The binder covers a patch of helices and adjoining loops on ATP synthase subunit delta from Actinomycetota, where leucine, valine and phenylalanine side chains lie among polar and acidic ones. It is a nanobody of 125 residues, numbered sequentially along the chain rather than by an antibody scheme. All structures and effects on binding described here come from computation, not experiment.

Target sequence: MPHNRLLVKEEIATYAETLFSAASAEGQERVLAVRDQLEQVVFLYRGNADLRDAFDEIAYTAEQRRTIAQGVFEGFDPLLASVLSVMAERQDFSELSQINNAFAALIDERLGLAVVDVTTVVELDDELRTLISEKVAADLGKSVVLREHVDPSILGGIIMSTQGKRIDASIVSKLEQARTVLSESNDGGEC

Starting nanobody: DVQLVESGGGSVQAGGSLRLSCAASGKGVIIIAMGWFRQAPGKEREGVAAGLLISGKTYYADSVKGRFTVSLDNAENTVYLQMNSLKPEDTALYYCAARVQAGGSSLLSEEYDYWGQGTQVTVSS

Predicted structure:
């Protein structure tokens, strides 16, 4: 069937809205969990050629792709796994990154939240968590939800991003001064 | 076709630690889950720990919770089992297994399609 930009755009919006509406009916925490998992799926799909081949190959039937997706996404949120299975049946995985972006936009629009991913070498304490939340919320002018990640392999400091854009973390640029009040603030990096 | 290669078995004193690893090889096959099973002499094979490669979700037998940790490397189709606070009761032949179909319980051996040859773990008192 012909695919034009308008039809593809509406298809992407439909996937994102379906997932958002279903998750939000169960509460904000489920929306955020689905957001985290959808981002994980985007990352894994980009890095896994066998997965891309399985969902893009014309040799598999729609039913075979659905069965593969059910197994592959076992353990993910059932709402997300169901949407991904439909995407596999329809061979819509080329839209995955755009669906992820649309879902993130719905969080911003409907919940008024900036979801900020924070990666540190060691787990944040409550004092630093509060400081980061307050400073970033002031910079962005909206409510902030932190999604904390610990990655011992980074060279130190704090890495922050929102919607894929890196936030300048000058308030915590020195390892031993993480509790120091920010003397200045910069926007996140561009993409 | 999938081939599984285990390593890391050996002998250790009670209270000690061992780390098992298992790499799966085989092209054109999507591995959904990998897990560890064990069989002591005169006993049935039992599930120890397993994980889903894509989601990273993990499952443990009650007898090993808090002592064993399974971890997964999706990119290398590799599963690890960190075994801490080992007891003589943990002595067994440990098998790596891989599942390539959607399944039920991750700790049921019937759900797994491919099996390694096993690596011996011996815990002395």
């Amino acid at each position: 069937m012909p695919h034009n930009r308008l039809l593809v755009k509406e298809e992407i919006a439909t996937y994102a809205e379906t997932l958002f509406s279903a998750a939000s009916a169960e509460g904000q925490e489920r929306v955020l969990a689905v957001r985290d998992q959808l981002e994980q799926v985007v990352f894994l799909y980009r890095g896994n050629a066998d997965l891309r081949d399985a969902f893009d190959e014309i040799a598999y039937t729609a039913e075979q792709r659905r069965t593969i997706a059910q197994g592959v996404f076992e353990g993910f949120d059932p709402l997300l796994a169901s949407v991904l299975s439909v995407m596999a049946e329809r061979q819509d995985f080329s839209e995955l990154s755009q669906i992820n972006n649309a879902f993130a936009a719905l969080i911003d629009e409907r919940l008024g939240l900036a979801v900020v991913d924070v990666t540190t070498v060691v787990e944040l304490d409550d004092e630093l968590r509060t400081l980061i939340s307050e400073k970033v919320a002031a910079d962005l002018g909206k409510s902030v939800v932190l999604r904390e990640h610990v990655d011992p392999s980074i060279l130190g400091g704090i890495i922050m991003s929102t919607q894929g854009k890196r936030i300048d973390a000058s308030i915590v640029s020195k390892l031993e001064q993480a509790r120091t009040v920010l003397s200045e603030s910069n926007d996140g990096g561009e993409c | 076709d999938v081939q599984l290669v285990e390593s890391g078995g050996g002998s250790v004193q009670a209270g000690g630690s061992l780390r098992l690893s298992c790499a799966a090889s085989g092209k054109g096959v999507i591995i959904i889950a990998m897990g560890w099973f064990r069989q002591a002499p005169g006993k049935e094979r039992e599930g120890v720990a397993a994980g889903l490669l894509i989601s990273g979700k993990t499952y443990y037998a009650d007898s090993v919770k808090g002592r064993f940790t399974v971890s997964l490397d999706n990119a290398e189709n590799t599963v690890y089992l960190q075994m801490n606070s080992l007891k003589p009761e943990d002595t067994a032949l440990y098998y790596c297994a891989a599942r390539v179909q959607a399944g039920g319980s991750s700790l049921l051996s019937e759900e797994y399609d491919y099996w390694g040859q096993g690596t011996q773990v011996t815990v002395s008192s």

The starting design, which is the first running best, meets the target through all three binding loops: Ile30 and Ile32 in CDR1; Leu52, Ile54 and Ser55 in CDR2; and Arg99 in CDR3. Every substitution is made in the nanobody.

The first mutant has histidine in place of Leu52, which rests against the target's Glu74, and alanine in place of Val100, a CDR3 residue with no lasting contact. It is expected to be a weaker binder. No reliable bound arrangement emerges, and the two effects cannot be separated.

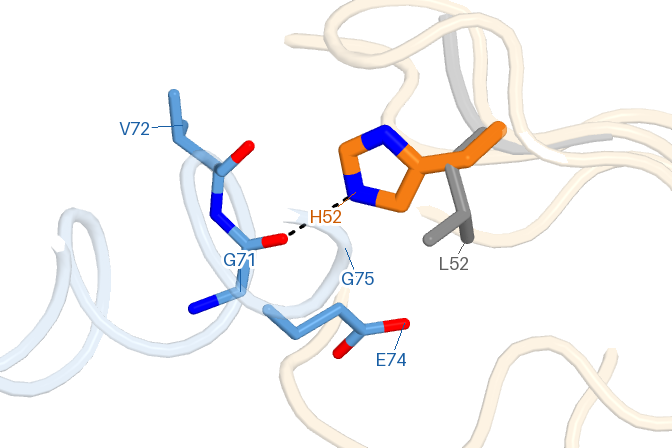
Histidine in place of Leu52 near the target's Gly71, Val72, Glu74 and Gly75, with the old side chain gray, the new one orange and target residues blue. These views use one predicted model apiece and draw its polar contacts as dashes; the text goes by what most predictions agree on, which may be fewer bonds.

Asparagine in place of Leu52, alone, puts an amide where the leucine meets Glu74. This is expected to hurt. The complex cannot be modelled with confidence, perhaps because a polar group is a poor substitute for leucine against the glutamate's methylene groups.

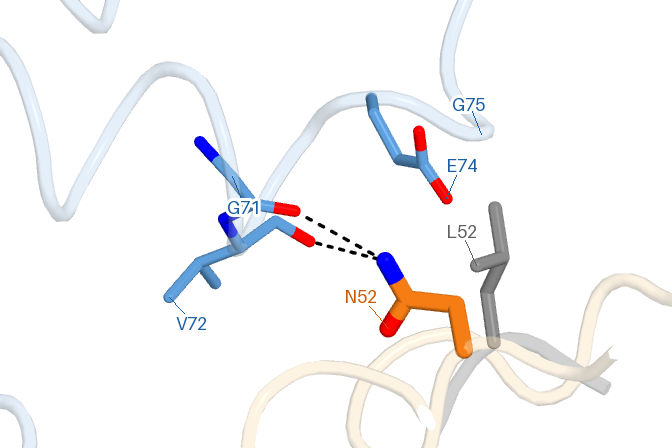
Asparagine in place of Leu52, with the target's Gly71, Val72, Glu74 and Gly75.

Arginine in place of Leu52 brings a positive charge to the same Glu74 contact. Weaker binding is expected, and the placement is uncertain. Complementary charge is apparently not enough where a compact hydrocarbon sat.

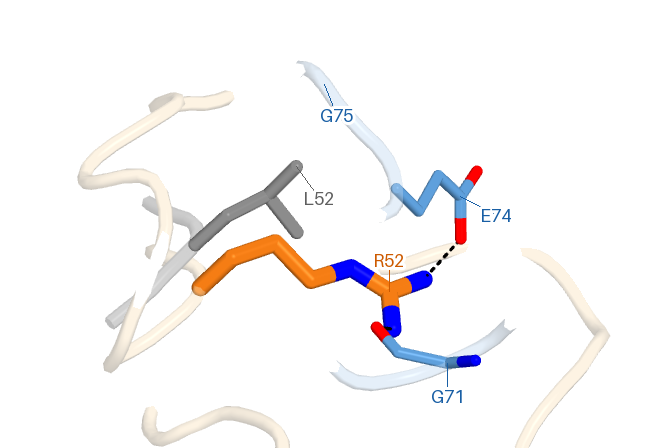
Arginine in place of Leu52, with the target's Gly71, Glu74 and Gly75.

Another mutant combines serine in place of Leu52 with histidine in place of Arg99, the salt-bridge partner of Glu74. The pair is expected to hurt. There is no dependable structure to inspect, but serine offers little nonpolar surface and histidine is mostly uncharged, so either could be responsible.

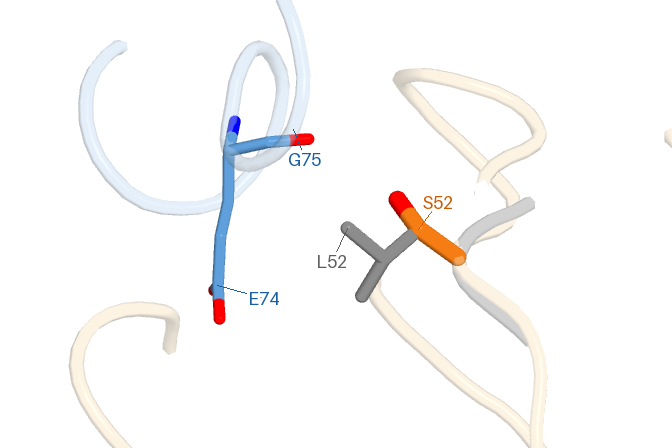
Serine in place of Leu52, laid onto the earlier design's pose beside the target's Glu74 and Gly75.

Tryptophan in place of Gly28 in CDR1 comes with aspartate in place of Gly103 in CDR3. The glycines graze the target's Asp50 and Glu74, respectively. This mutant is expected to bind more weakly, and its position is unresolved. Added bulk, lost flexibility or repulsion from Glu74 might contribute.

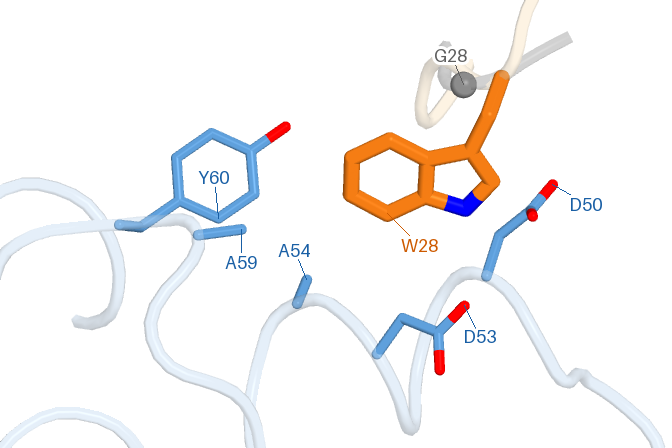
Tryptophan in place of Gly28, with the target's Asp50, Asp53, Ala54 and Tyr60.

Next come phenylalanine in place of Leu52, beside Glu74, and tyrosine in place of Ser55, which lies against the target's Gly75 and Phe76. Together they are expected to hurt. No trustworthy complex results; the rings may crowd CDR2 against this target loop.

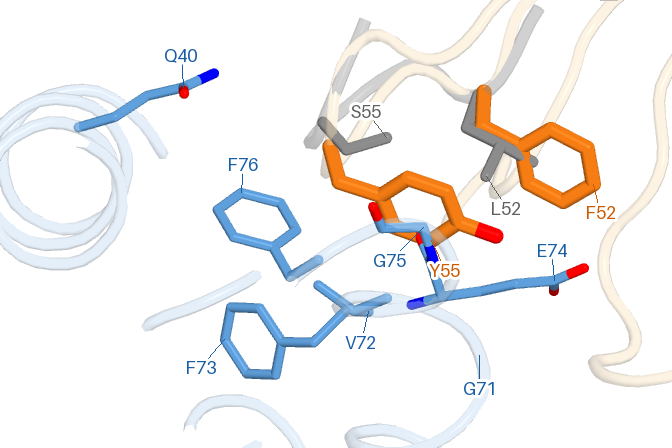
Phenylalanine in place of Leu52 and tyrosine in place of Ser55, laid onto the earlier design's pose near the target's Glu74, Gly75 and Phe76.

The nanobody's Ile54 touches the target's Val72, Phe73 and Phe76, while its backbone hydrogen-bonds to Gln40. Alanine in place of Ile54, with valine in place of the salt-bridging Arg99, is expected to give a weaker binder. The model settles on no clear arrangement, plausibly because hydrophobic bulk and a charge pair are removed together.

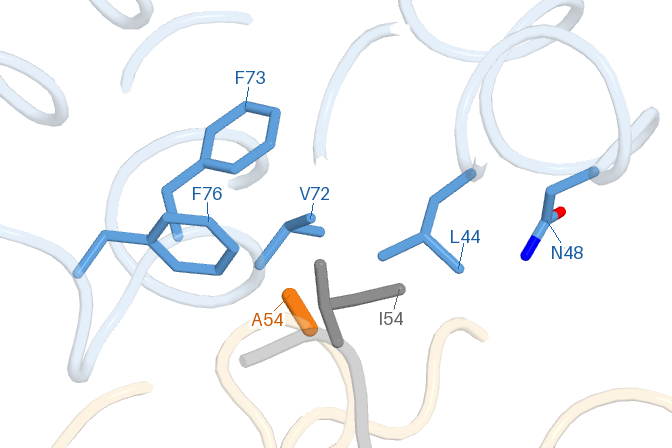
Alanine in place of Ile54, laid onto the earlier design's pose near the target's Leu44, Val72, Phe73 and Phe76.

Alanine in place of Ile30, which covers the target's Asp50, Leu51 and Ala54, is paired with aspartate in place of Leu52, next to Glu74. The expected effect is weaker binding. The docking is uncertain, though reduced nonpolar cover and neighboring negative charges are both reasonable suspects.

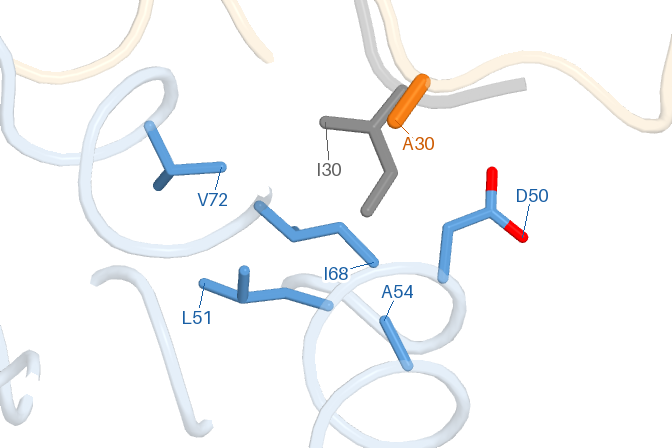
Alanine in place of Ile30, laid onto the earlier design's pose near the target's Asp50, Leu51 and Ala54.

Phenylalanine in place of Ile54 alters the contact with Val72, Phe73 and Phe76, and comes with aspartate in place of Ser105, a CDR3 residue without a persistent partner. This mutant is expected to be a much stronger binder and becomes the running best, carrying both substitutions forward.

The nanobody's Phe54 keeps the backbone hydrogen bond to Gln40 and lies against the target's Leu44 and Val72, while Asp105 finds no steady partner. A broad ring filling space between aliphatic side chains is the likelier explanation, but neither substitution is tested alone. In this design, the nanobody's Ser55 also hydrogen-bonds to the backbone of Glu74, and the backbone of Gly103 bonds to that same target residue.

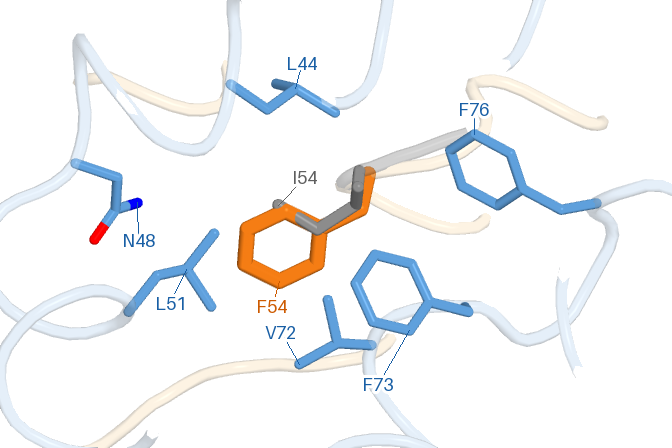
Phenylalanine in place of Ile54, with the target's Leu44, Leu51, Val72 and Phe76.

Isoleucine in place of Val29 lengthens a CDR1 side chain that only brushes the target's Asp50. Expected binding is essentially unchanged, and the running best stands. The contact remains glancing, so the extra carbon probably has little to bury itself against.

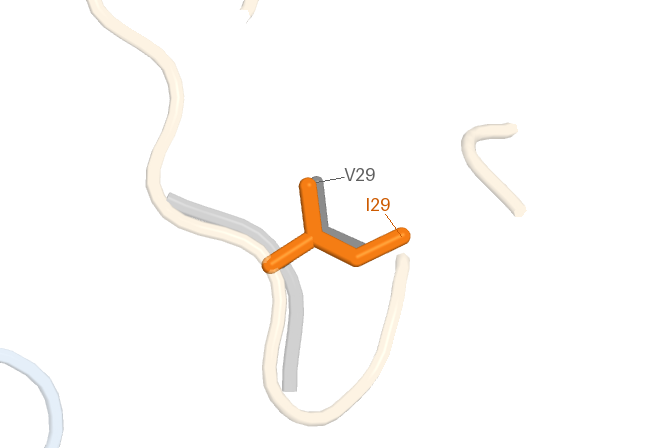
Isoleucine in place of Val29, with no target residue close enough to be drawn.

In CDR3, leucine in place of Gly103 is combined with serine in place of Gly104. The first glycine hydrogen-bonds to Glu74 through its backbone, and the second skims it. These substitutions are expected to hurt. Leu103 makes only a faint contact, without the hydrogen bond, and Ser104 has no stable one. The loop may need glycine's conformational freedom to approach closely.

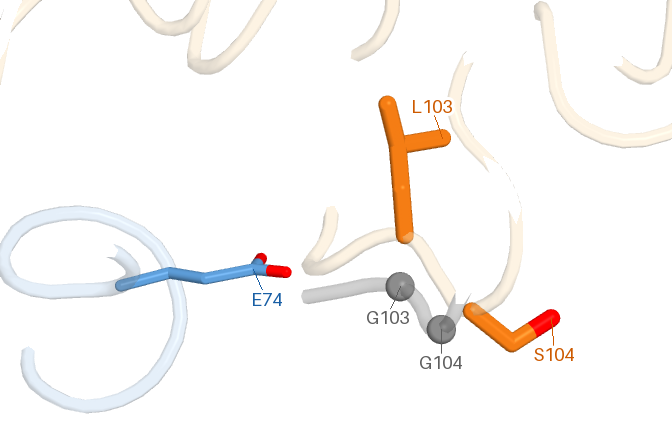
Leucine in place of Gly103 and serine in place of Gly104, with the target's Glu74.

Proline in place of Leu52, at the Glu74 contact, comes with lysine in place of Ser106, an unengaged CDR3 residue. A weaker binder is expected. Pro52 loses steady touch with the target, and Lys106 forms a salt bridge to Glu74 while Arg99 loses its own. Ile30 gains contact with the target's Ala54. The new charge pair seems merely to replace the old, leaving the lost leucine contact uncompensated.

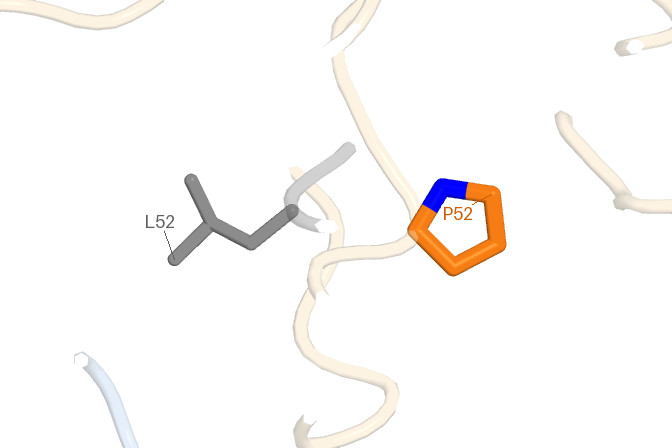
Proline in place of Leu52, with the old binder laid onto the new pose and no target residue close enough to be drawn.

Threonine in place of Ser55 adds a methyl group to the residue that sits against Gly75 and Phe76 and bonds to the Glu74 backbone. It is expected to hurt a great deal. Thr55 keeps those interactions and even reaches the target's Phe73, so the contacts do not explain the loss. The site may be too tight for anything larger than serine.

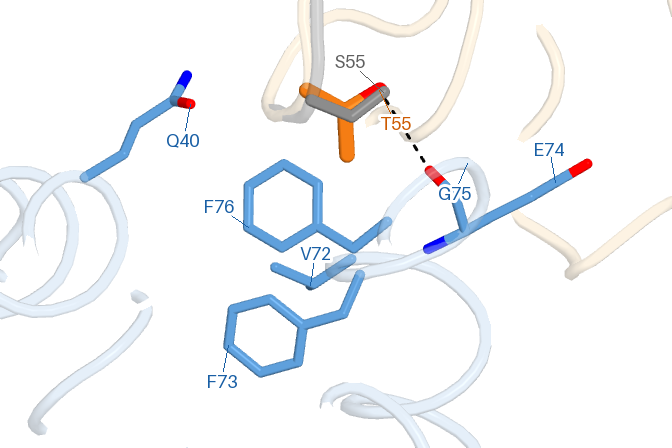
Threonine in place of Ser55, with the target's Phe73, Glu74, Gly75 and Phe76.

Valine in place of Ile32 shortens a CDR1 side chain lying against the target's Gly71 and Val72. This is expected to help, and the mutant becomes the running best. Val32 keeps both partners, and Lys57 in CDR2 now touches the target's Gly75. Since glycine leaves the target's helix backbone exposed, a shorter side chain may let the nanobody sit closer.

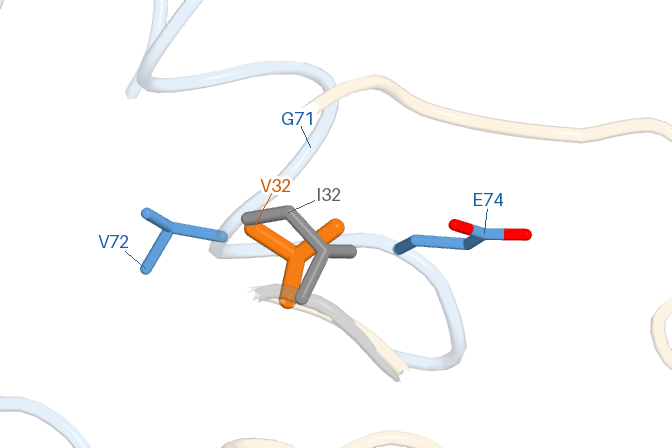
Valine in place of Ile32, with the target's Gly71, Val72 and Glu74.

Phenylalanine in place of Ser55 exchanges the hydroxyl at the Glu74–Phe76 loop for a ring. The mutant is expected to be a far weaker binder. The nanobody docks differently, with Phe55 against the target's Thr18, Ala22, Leu79, Ser82 and Val83 and its backbone hydrogen-bonded to Ser82. As with threonine and tyrosine, the original site may lack room.

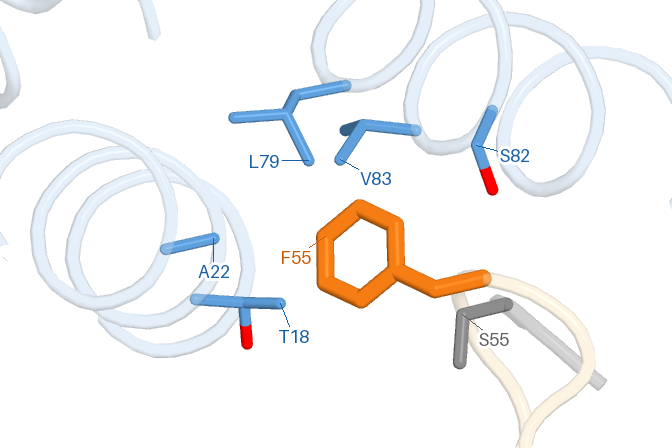
Phenylalanine in place of Ser55, with the old binder laid onto the new pose near the target's Thr18, Ala22, Leu79, Ser82 and Val83.

Phenylalanine in place of Leu52, at Glu74, is combined with alanine in place of Phe54, which now touches the target's Leu44, Leu51 and Val72. Much weaker binding is expected. Phe52 still meets Glu74, but the nanobody's Ala54 touches only Val72 and Phe76 and loses the Gln40 hydrogen bond. In CDR3, Arg99 and Gly103 release Glu74, and Ala102 leaves the target's Gln70. Removing a hydrophobic anchor could loosen the whole interface, although the ring at position 52 may share the blame.

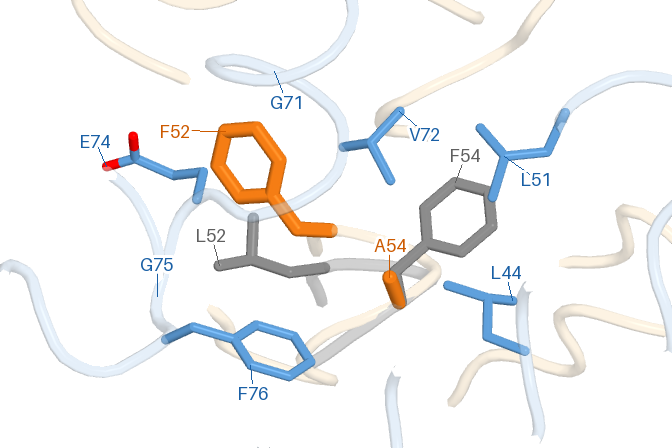
Phenylalanine in place of Leu52 and alanine in place of Phe54, with the target's Leu44, Leu51, Val72, Glu74 and Phe76.

The best design overall has valine in place of Ile32, phenylalanine in place of Ile54 and aspartate in place of Ser105. It is expected to be a much stronger binder than the starting nanobody, and its interface is modelled with confidence.

Final nanobody: DVQLVESGGGSVQAGGSLRLSCAASGKGVIIVAMGWFRQAPGKEREGVAAGLLFSGKTYYADSVKGRFTVSLDNAENTVYLQMNSLKPEDTALYYCAARVQAGGDSLLSEEYDYWGQGTQVTVSS

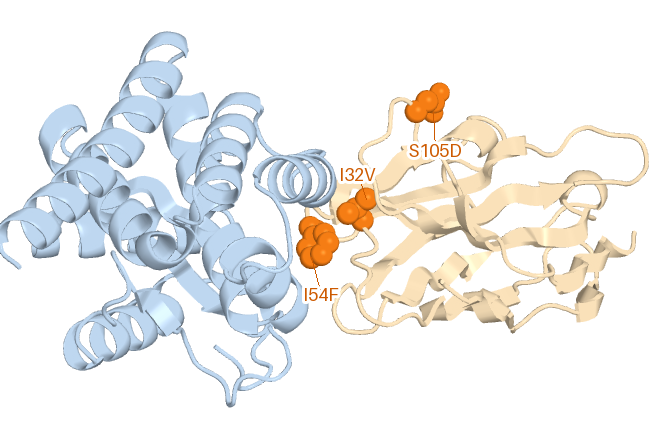
The whole final complex, with the target pale blue, the binder pale orange and side chains that differ from the start as orange spheres.

For this target, the predictions favor nonpolar side chains sized to their sites. At nanobody position 54, that means a large ring against the target's Leu44, Leu51 and Val72, with a backbone bond to Gln40, though this gain is seen only alongside Asp105. At position 32 it means a compact valine against Gly71 and Val72, while Ile30 covers Asp50 and Leu51.

Around the target's Glu74, they favor leucine at 52 for packing, serine at 55 for a hydrogen bond to the backbone, arginine at 99 for the salt bridge and glycine at 103 for a close backbone approach. They disfavor enlarging Ser55, even by a methyl group, and putting asparagine or arginine at 52. On the less direct evidence of paired substitutions, they also advise against other replacements for Leu52, shrinking positions 30 or 54, and giving up Arg99 or Gly103.